# Side-chain changes in an antibody Fv modelled against a flagella cluster protein

The target is a flagella cluster protein, or possibly one domain of it, with this sequence: METLGDGDGPIDVHDYRHGLKLLKETRETSHWANKRGYACPACGKPFEQLFISEKTDNTFTPSSVTPFCIRHEPDRILMFRH

The binder is an antibody Fv that starts as: VH: QVQLQESGPGLVKPSETLSLTCTVSGGSISNRYYEWGWIRQPPGKGLEWIGSIYYDGYTNYNPSLKSRVTISVDTSKNQFSLKMNSMTAADTAVYYCARDDDDYSYNPNGRVYEVKSYWGQGTLVTVSS VL: QSALTQPPSVSGAPGQRVAISCTGSSANIGASNYVHWYQQLPRTAPKLLIYGNSNRPSGVPDRFSGSQSGTSASLVITGLQPEDEADYFCQSLDAITLVDVFGTGTKVTVL

Co-folded model of the target and the binder:
């Protein structure tokens, strides 16, 4: 099982495009499906979806009790839904 | 150009295992931007995705078939294969292999399309005693 | 189970316009960026016709066009030609199960 990222610095999703499927994209946000089953860098478990946002403010409306992880990078956040 | 060709028996007895192989030519199966899939079409009916495999052996299966399907890859032969256990008359179909492009229209921002860009010609598998 | 819904058949005279609907759900067409379309001529394998909702691969005539809105997509053929008589299938990815979901298929008949 391969972990998303190498532990150093910001994650370059381009390196994982063969297993991260772009579902939706705006100027400041993107949603990705984890088809290959990469492990979350925060918790080590596979995630189902990845949300990336460059926006200052983000609002999430949970639809379930499914856990999620957040990685804060200098210019964006990454949210991993499990 | 890339070509895919299915091979295997056209007749399978009920309860037995179907085994098909897809041979890829004109391109390498060892490409991280492609999935290699199996899709079937019962006579006169629509298409059903069975599953896919990456070059390194990672698989995804249709949940409705997962309990009896195994897809495998042999990069040294540039081939991937389908095994389906417990065949019944309802499994009679044309079976296609296909290349699924994860980067069909690549650019600097990336692309993911799940595009079935190349298909084999198909092989009819009949389940009959 | 969750095939995308298409009309079983549509027909038109040469030169006319036909449209094929493809109806899915919030889990597939409504969540995915892309719907793809395939043309299947009689006794042949499907061939890619439209990708990413509206893009034509090289060699596909501009009388074929696609669009997506909400949980539905549409393929439109203008200037219908006899060689357009075929089965047409839509396809989308289910964003939750990661299953490739195909439409039920539409037979286009040229009168």
């Amino acid at each position: 099982m391969e972990t998303l990222g190498d532990g150093d610095g910001p994650i370059d999703v381009h390196d994982y495009r063969h297993g991260l499927k772009l579902l939706k994209e705006t100027r400041e946000t993107s949603h990705w499906a984890n088809k290959r089953g990469y492990a979350c860098p925060a918790c080590g478990k596979p995630f189902e979806q990845l949300f990336i946002s460059e926006k200052t403010d983000n609002t999430f409306t949970p639809s379930s009790v499914t856990p999620f992880c957040i990685r804060h990078e200098p210019d964006r956040i990454l949210m991993f839904r499990h | 150009q890339v070509q895919l060709q299915e091979s295997g028996p056209g007749l399978v007895k009920p309860s037995e295992t179907l085994s098909l192989t897809c041979t890829v030519s004109g391109g390498s199966i060892s490409n991280r931007y492609y999935e290699w899939g199996w899709i079937r079409q019962p006579p006169g009916k629509g298409l059903e995705w069975i599953g896919s495999i990456y070059y390194d052996g990672y698989t995804n299966y249709n949940p409705s078939l997962k309990s009896r399907v195994t897809i495998s890859v042999d990069t040294s032969k540039n081939q991937f294969s389908l095994k389906m256990n417990s065949m019944t008359a309802a499994d009679t179909a044309v079976y296609y292999c296909a290349r699924d492009d994860d980067d069909y229209s690549y650019n600097p921002n990336g692309r993911v399309y799940e595009v079935k860009s190349y298909w084999g010609q198909g092989t009819l598998v009949t389940v009959s005693s | 189970q969750s095939a995308l819904t298409q009309p079983p058949s549509v027909s038109g005279a040469p030169g006319q316009r036909v449209a094929i609907s493809c109806t899915g759900s919030s889990a597939n067409i409504g969540a995915s960026n892309y719907v793809h379309w395939y043309q299947q001529l009689p006794r042949t394998a499907p061939k890619l016709l439209i990708y990413g909702n509206s893009n034509r691969p090289s060699g596909v005539p501009d009388r074929f066009s696609g669009s997506q809105s909400g949980t539905s997509a549409s393929l439109v053929i203008t200037g219908l030609q006899p060689e357009d008589e075929a089965d047409y299938f839509c396809q989308s990815l289910d964003a939750i199960t990661l299953v490739d979901v195909f439409g039920t298929g539409t037979k286009v008949t040229v009168l």

Residues are numbered sequentially along each chain, not by an antibody scheme. The target site includes a strand from Leu20 to Glu25, a loop carrying Arg17 and His18, a loop from Lys35 to Gly37, and Gln49 on another strand. It is rich in basic side chains, with leucines providing nonpolar surface.

All structures and effects on binding come from a structure prediction model and are plausible estimates, not measurements. Each variant is made from the running best and compared with it, and its changes are carried forward only if it ranks higher.

## Heavy-chain D56Y

Heavy-chain Asp56, in CDR-H2, forms a salt bridge with target Arg36. With tyrosine in its place, predicted binding is reduced. The variant cannot be positioned reliably, so its contacts are unknown, but leaving the arginine without its acidic partner is a likely cause.

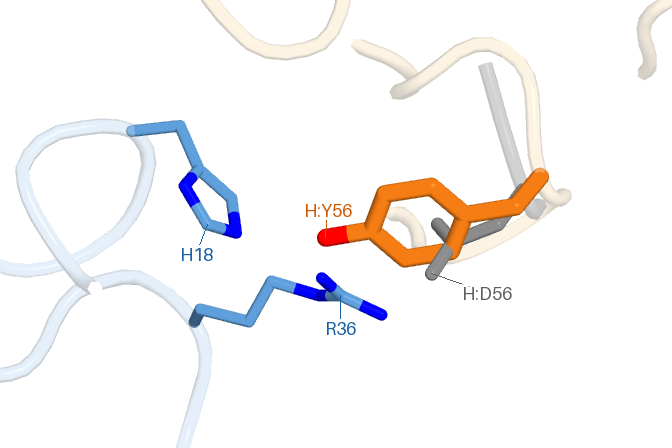
Heavy-chain D56Y is laid onto the earlier pose near target His18 and Arg36, with the old side chain gray, the new one orange and target residues blue. Dashes in these pictures mark polar contacts in a single prediction; the description keeps to bonds found in a majority of the models.

## Light-chain A31D

Aspartate replaces light-chain Ala31, a CDR-L1 residue that grazes target Leu23. Predicted binding is essentially unchanged. The aspartate finds no lasting partner, and some contacts with target His18, Lys21 and Gln49 lapse elsewhere. Simply placing an acid near this basic site appears to offer little.

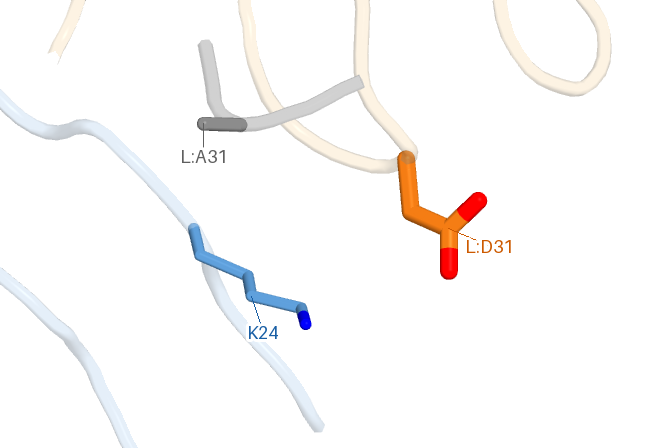
Light-chain A31D is shown near target Lys24, with the old binder laid onto the new pose.

## Heavy-chain V112T

Heavy-chain Val112, in CDR-H3, has no consistent contact with the target and becomes threonine. The change is favored by the calculation and is carried forward.

Thr112 only brushes target Arg17, but neighboring heavy-chain Arg111 leaves the vicinity of that like charge and forms a salt bridge with target Glu25. Heavy-chain Tyr106 also settles against target Arg17. Exchanging a methyl for a hydroxyl may help by letting the loop adopt a better-matched arrangement.

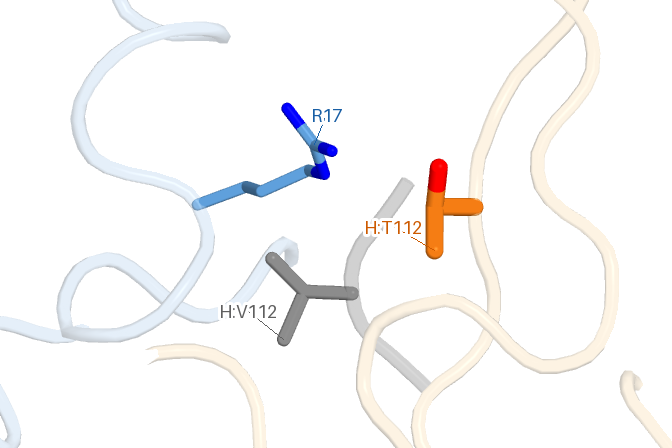
Heavy-chain V112T is shown beside target Arg17, with the old binder laid onto the new pose.

## Heavy-chain R32P

Proline replaces heavy-chain Arg32 of CDR-H1, which rests against target His18. This variant ranks higher and becomes the running best.

Pro32 makes no persistent contact. Elsewhere, heavy-chain Tyr58 gains a hydrogen bond to the backbone of target Gly37 and heavy-chain Glu114 lies against target Lys35, while some contacts with target Arg17 and Lys21 disappear. The benefit may come from stiffening the loop or from removing a positive charge near a basic surface.

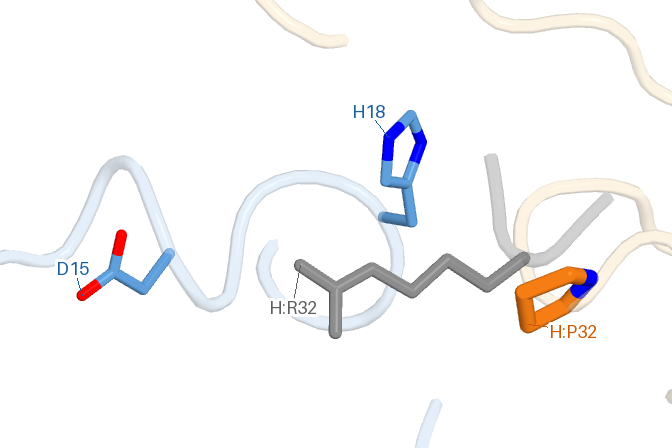
Heavy-chain R32P is shown with target Asp15 and His18.

## Light-chain S32D

Light-chain Ser32, in CDR-L1, makes marginal contact with target Leu23. Changing it to aspartate gives a poorer predicted binder. The new residue is just as peripheral, while light-chain Asn33 loses its packing against target Lys24 and light-chain Leu98 parts from target Lys35. An unpaired carboxylate may be costly at this edge of the interface.

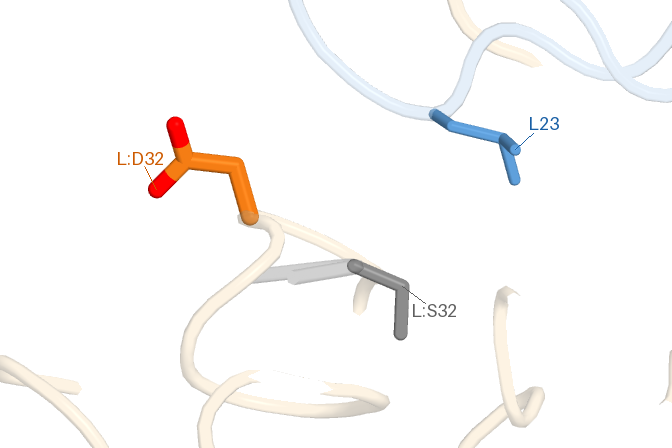
Light-chain S32D is shown near target Leu23, with the old binder laid onto the new pose.

## Heavy-chain R111G

Heavy-chain Arg111 now lies against target Leu22 and pairs with Glu25, and glycine removes its entire side chain. The variant ranks about the same, so arginine stays. Gly111 skims target Leu22 and Trp32, and heavy-chain Asp102 gains a salt bridge with target Arg17, which may offset the one lost.

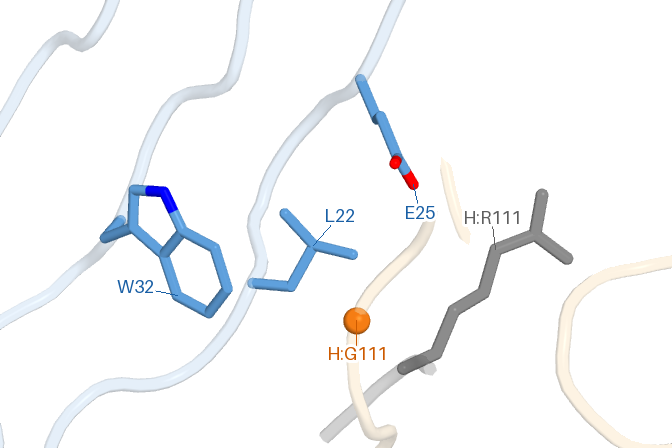
Heavy-chain R111G is shown with target Leu22, Glu25 and Trp32.

## Light-chain S32G

Light-chain Ser32, at the fringe of target Leu23, becomes glycine. Predicted binding is improved, and the change is kept.

Gly32 itself only grazes target Lys24, but its light-chain neighbors engage the strand. The Ala31 backbone hydrogen-bonds to target Lys24, Asn33 meets target Leu23, and Tyr34 forms a backbone-to-backbone hydrogen bond with that leucine. Glycine's conformational freedom probably helps CDR-L1 fit the strand. The contacts lost with S32D are lost here too, so they alone are unlikely to explain the aspartate's result.

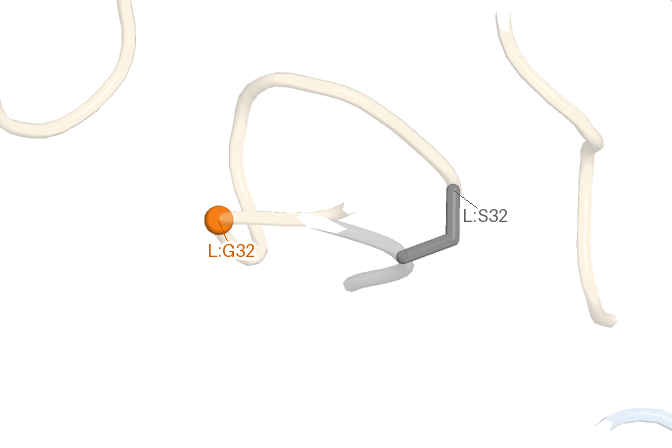
Light-chain S32G is shown with the old binder laid onto the new pose and no target residue close enough to draw.

## Heavy-chain T112N / light-chain G32Y

In the running best, heavy-chain Thr112 rests on target Arg17, hydrogen-bonds to the backbones of Arg17 and Leu20, and pairs its own backbone with that of Leu22. It becomes asparagine, while light-chain Gly32, in faint contact with target Lys24, becomes tyrosine. Predicted binding is about unchanged, and neither change is kept.

Asn112 retains the bonds to target Arg17 and Leu20 and reaches Lys21, but loses the Leu22 pairing. Tyr32 lies against target Leu23. Either both changes are tolerated or their effects cancel.

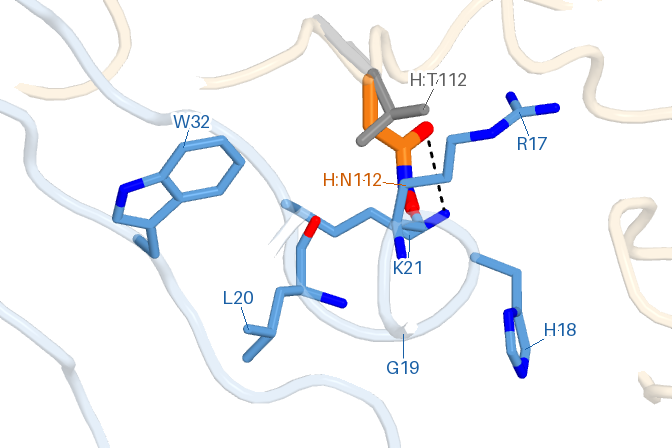
Heavy-chain T112N is shown with target Arg17, His18, Gly19, Leu20, Lys21 and Trp32.

## Heavy-chain P32Y/E35Q

Tyrosine replaces heavy-chain Pro32, which now brushes target His18, and glutamine replaces heavy-chain Glu35, a salt-bridge partner of target Lys35. The pair is strongly disfavored by the calculation.

Tyr32 hydrogen-bonds to target Glu2 and His18 and contacts Arg36, but Gln35 holds no stable contact. The pose shifts, and the hydrogen bonds to the target backbone at Leu22 and Gly37 break. Neutralizing a partner of the lysine is a plausible cause, although the bulky tyrosine could also displace the binder.

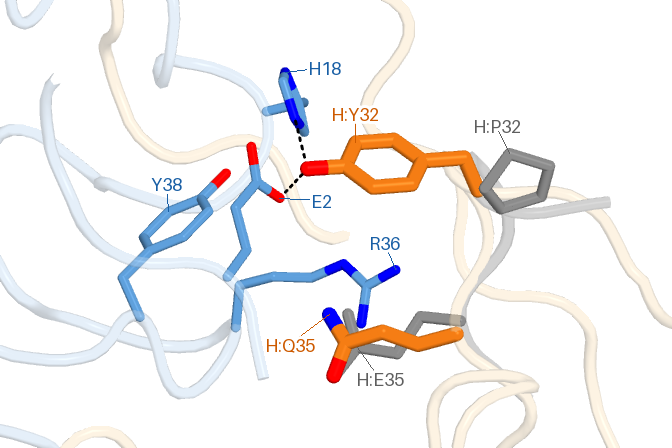
Heavy-chain P32Y/E35Q is shown with target Glu2, His18, Arg36 and Tyr38, with the old binder laid onto the new pose.

## Light-chain L93H

Light-chain Leu93, in CDR-L3, sits against target Leu23 and Lys35. With histidine here, the variant ranks lower. His93 still meets target Leu23 and adds a hydrogen bond to Gln49, but leaves Lys35, and light-chain Asn33 and Ala95 both lose their packing against the target leucine. The polar bond apparently does not repay the loss of nonpolar contact.

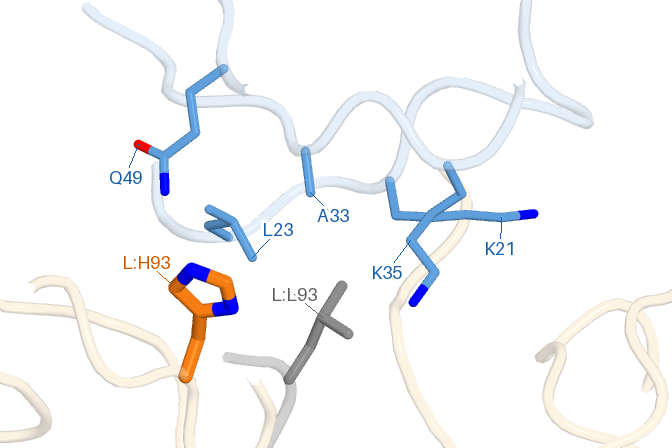
Light-chain L93H is shown with target Lys21, Leu23, Ala33, Lys35 and Gln49.

## Heavy-chain Y54F / light-chain I29V

Heavy-chain Tyr54, in CDR-H2, lies against target Arg36 and hydrogen-bonds to the backbone of His18. It becomes phenylalanine, and light-chain Ile29, which has no regular target contact, becomes valine. The result is a better predicted binder, and both changes are carried forward.

Phe54 keeps the contact with target Arg36, and Val29 remains off the interface. The tyrosine's hydrogen bond seems dispensable, but the contacts do not explain the gain, and neither change can be credited alone.

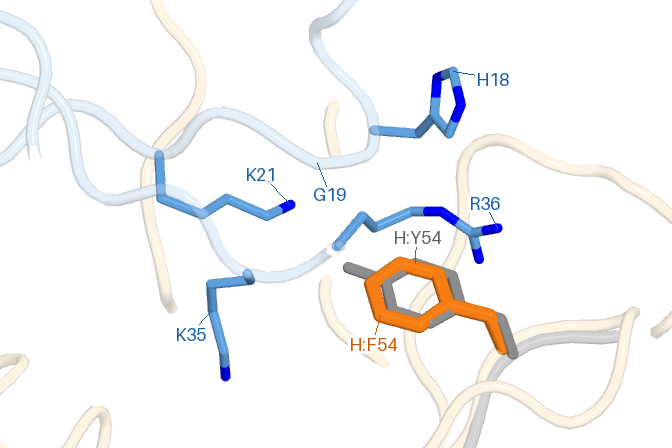
Heavy-chain Y54F is shown with target His18, Gly19, Lys21, Lys35 and Arg36.

## Light-chain A95I

Light-chain Ala95, in CDR-L3, touches target Leu23 and hydrogen-bonds through its backbone to target Gln49. With isoleucine, predicted binding is greatly reduced. No reliable bound arrangement emerges. The branched side chain is probably too large for the space that alanine occupies.

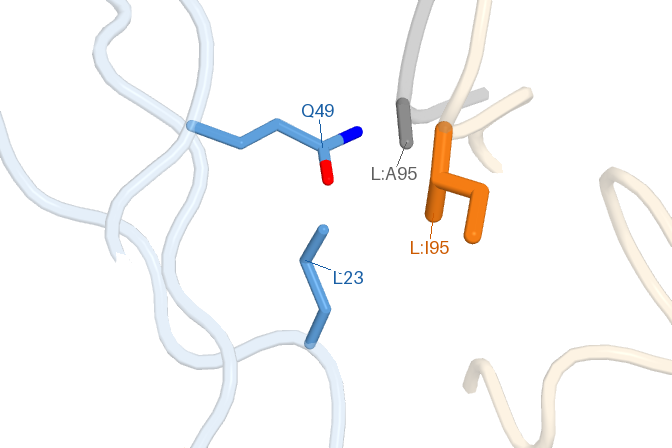
Light-chain A95I is shown with target Leu23 and Gln49.

## Light-chain N33L

Leucine replaces light-chain Asn33, which rests against target Leu23. The calculation has no clear preference, so asparagine remains. Leu33 contacts both target Leu23 and Lys24, suggesting that this position accepts polar and nonpolar side chains of similar size.

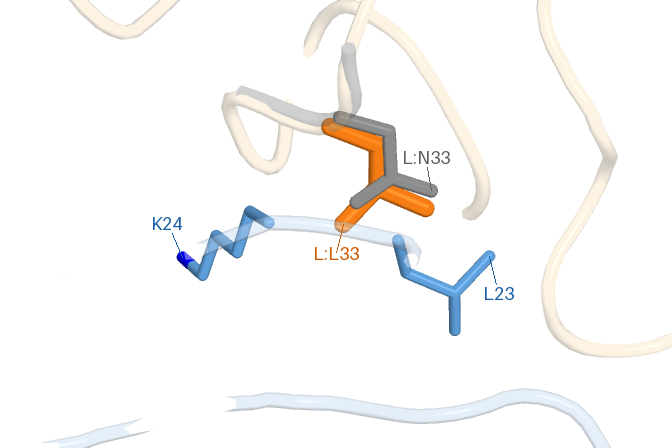
Light-chain N33L is shown with target Leu23 and Lys24.

## Heavy-chain E114S

Heavy-chain Glu114, in CDR-H3, lies against target Lys21 and Lys35 and forms a salt bridge with the latter. Changing it to serine leaves predicted binding about unchanged. Ser114 still contacts target Lys21 and hydrogen-bonds to Lys35. A neutral polar partner may suffice because heavy-chain Glu35 still supplies a countercharge.

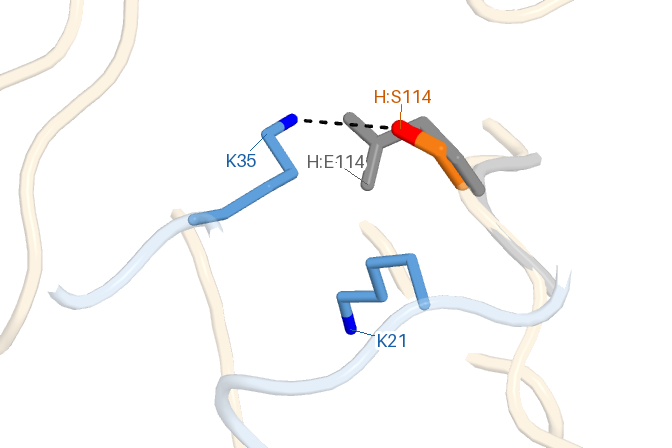
Heavy-chain E114S is shown with target Lys21 and Lys35.

## Heavy-chain S52Y

Heavy-chain Ser52, in CDR-H2, just reaches target Lys35 and is enlarged to tyrosine. The variant ranks far lower. Tyr52 lies along the lysine and hydrogen-bonds to its backbone, while heavy-chain Asn60 loses its own bond to that backbone. Crowding is a possible cause, though this exchange of contacts hardly explains so large a drop.

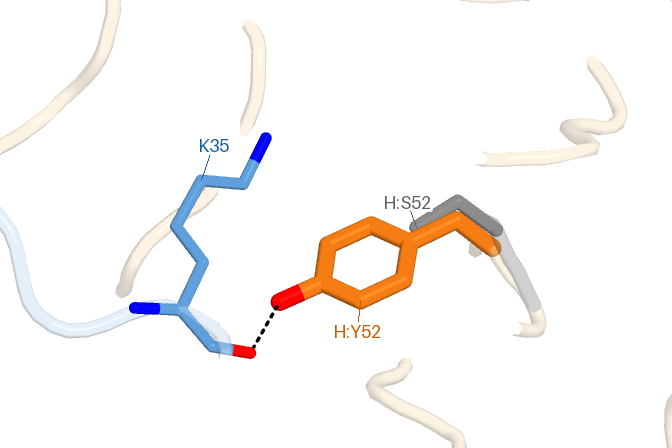
Heavy-chain S52Y is shown with target Lys35.

## Heavy-chain Y33L / light-chain G32W

Heavy-chain Tyr33, which contacts target Arg17 and His18 from CDR-H1, becomes leucine. Light-chain Gly32, at the edge of target Lys24, becomes tryptophan. The variant is a much poorer predicted binder.

Leu33 keeps target Arg17 but loses His18, and Trp32 gains no contact for its bulk. The loss of the tyrosine ring, the loss of glycine's flexibility, or both may be responsible, although tyrosine at light-chain position 32 is tolerated alongside heavy-chain T112N.

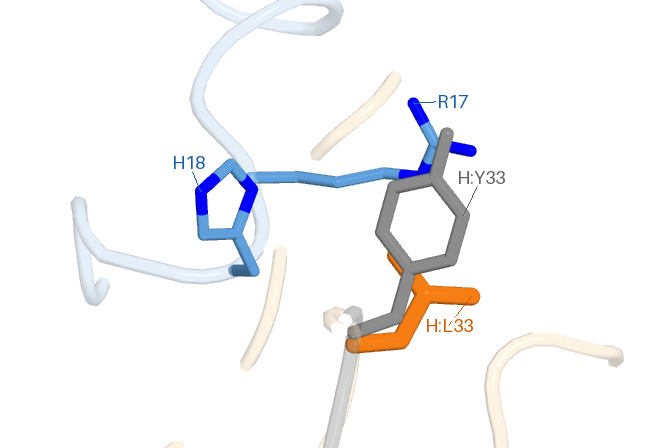
Heavy-chain Y33L is shown with target Arg17 and His18.

## Heavy-chain F54E/T112V

Glutamate replaces heavy-chain Phe54, which lies against target Arg36. Heavy-chain Thr112, which contacts target Arg17 and pairs with the Leu22 backbone, reverts to valine. Predicted binding is sharply reduced.

Glu54 forms salt bridges with target Lys35 and Arg36, but the pose shifts, Val112 disengages, and heavy-chain Tyr58 and Asn60 lose their earlier hydrogen bonds to the target backbone. The reversion undoes a favored change and probably contributes, so the glutamate's own effect is uncertain.

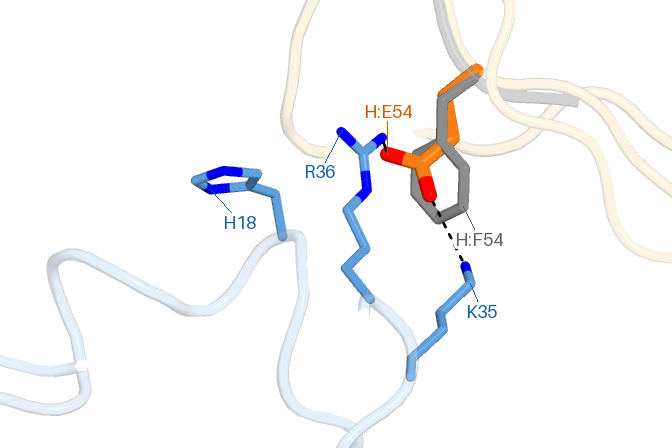
Heavy-chain F54E is shown with target His18, Lys35 and Arg36, with the old binder laid onto the new pose.

## Light-chain Y34R

Light-chain Tyr34, in CDR-L1, spans target Leu22, Leu23 and Lys24, pairs with the Leu23 backbone and hydrogen-bonds to Glu25. Arginine here is heavily disfavored by the calculation. Arg34 only skims the two leucines and forms no salt bridge with target Glu25, and heavy-chain Thr112 loses its backbone bond to target Leu22. The ring likely helps seat the strand against both chains.

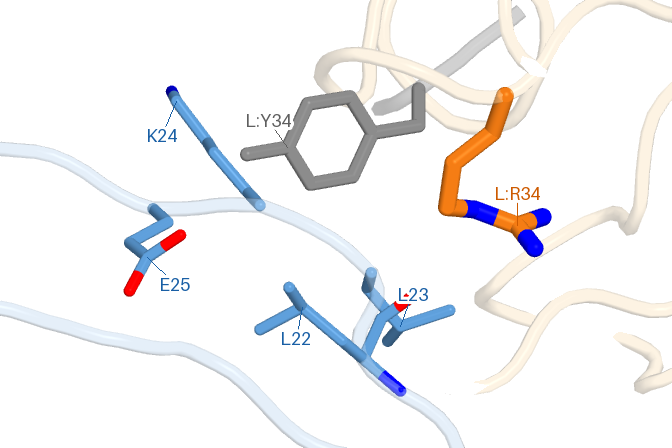
Light-chain Y34R is shown with target Leu22, Leu23, Lys24 and Glu25.

## Heavy-chain R32P/Y54F/V112T with light-chain I29V/S32G

The overall best design combines these five changes, ranks far higher than the start and has a confidently predicted interface. Its sequence is: VH: QVQLQESGPGLVKPSETLSLTCTVSGGSISNPYYEWGWIRQPPGKGLEWIGSIFYDGYTNYNPSLKSRVTISVDTSKNQFSLKMNSMTAADTAVYYCARDDDDYSYNPNGRTYEVKSYWGQGTLVTVSS VL: QSALTQPPSVSGAPGQRVAISCTGSSANVGAGNYVHWYQQLPRTAPKLLIYGNSNRPSGVPDRFSGSQSGTSASLVITGLQPEDEADYFCQSLDAITLVDVFGTGTKVTVL

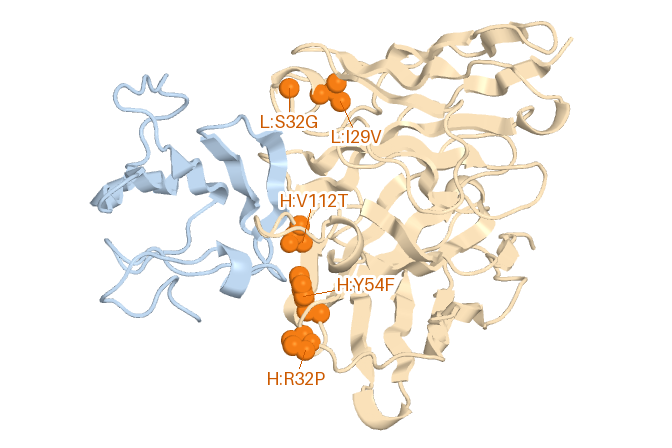
The whole final complex is shown with the target pale blue, the binder pale orange and the side chains that differ from the start as orange spheres.

The predictions favor a binder that pairs with the target strand's backbone from both chains, through heavy-chain Thr112 at target Leu22 and light-chain Tyr34 at target Leu23. They prefer a small polar residue at the first position and the aromatic ring at the second, with glycine at light-chain position 32. Nonpolar light-chain Leu93 and small Ala95 complete the packing around target Leu23.

At the target's basic loops, the favored heavy chain offers acids, Glu35 for target Lys35 and Asp56 for target Arg36. It also offers aromatic rings, Tyr33 for target Arg17 and His18, and Phe54 and Tyr58 for target Arg36. Only Asp56 among these is changed in isolation, and Tyr58 is never varied. Proline is preferred to arginine at heavy-chain position 32, while heavy-chain positions 111 and 114 and light-chain positions 31 and 33 tolerate the substitutions tried.

The predictions argue against bulk at heavy-chain position 52 or light-chain position 95, and against light-chain Asp32, Arg34 or His93. Added salt bridges and hydrogen bonds do not by themselves improve predicted binding, particularly when existing packing or backbone bonds are lost in exchange.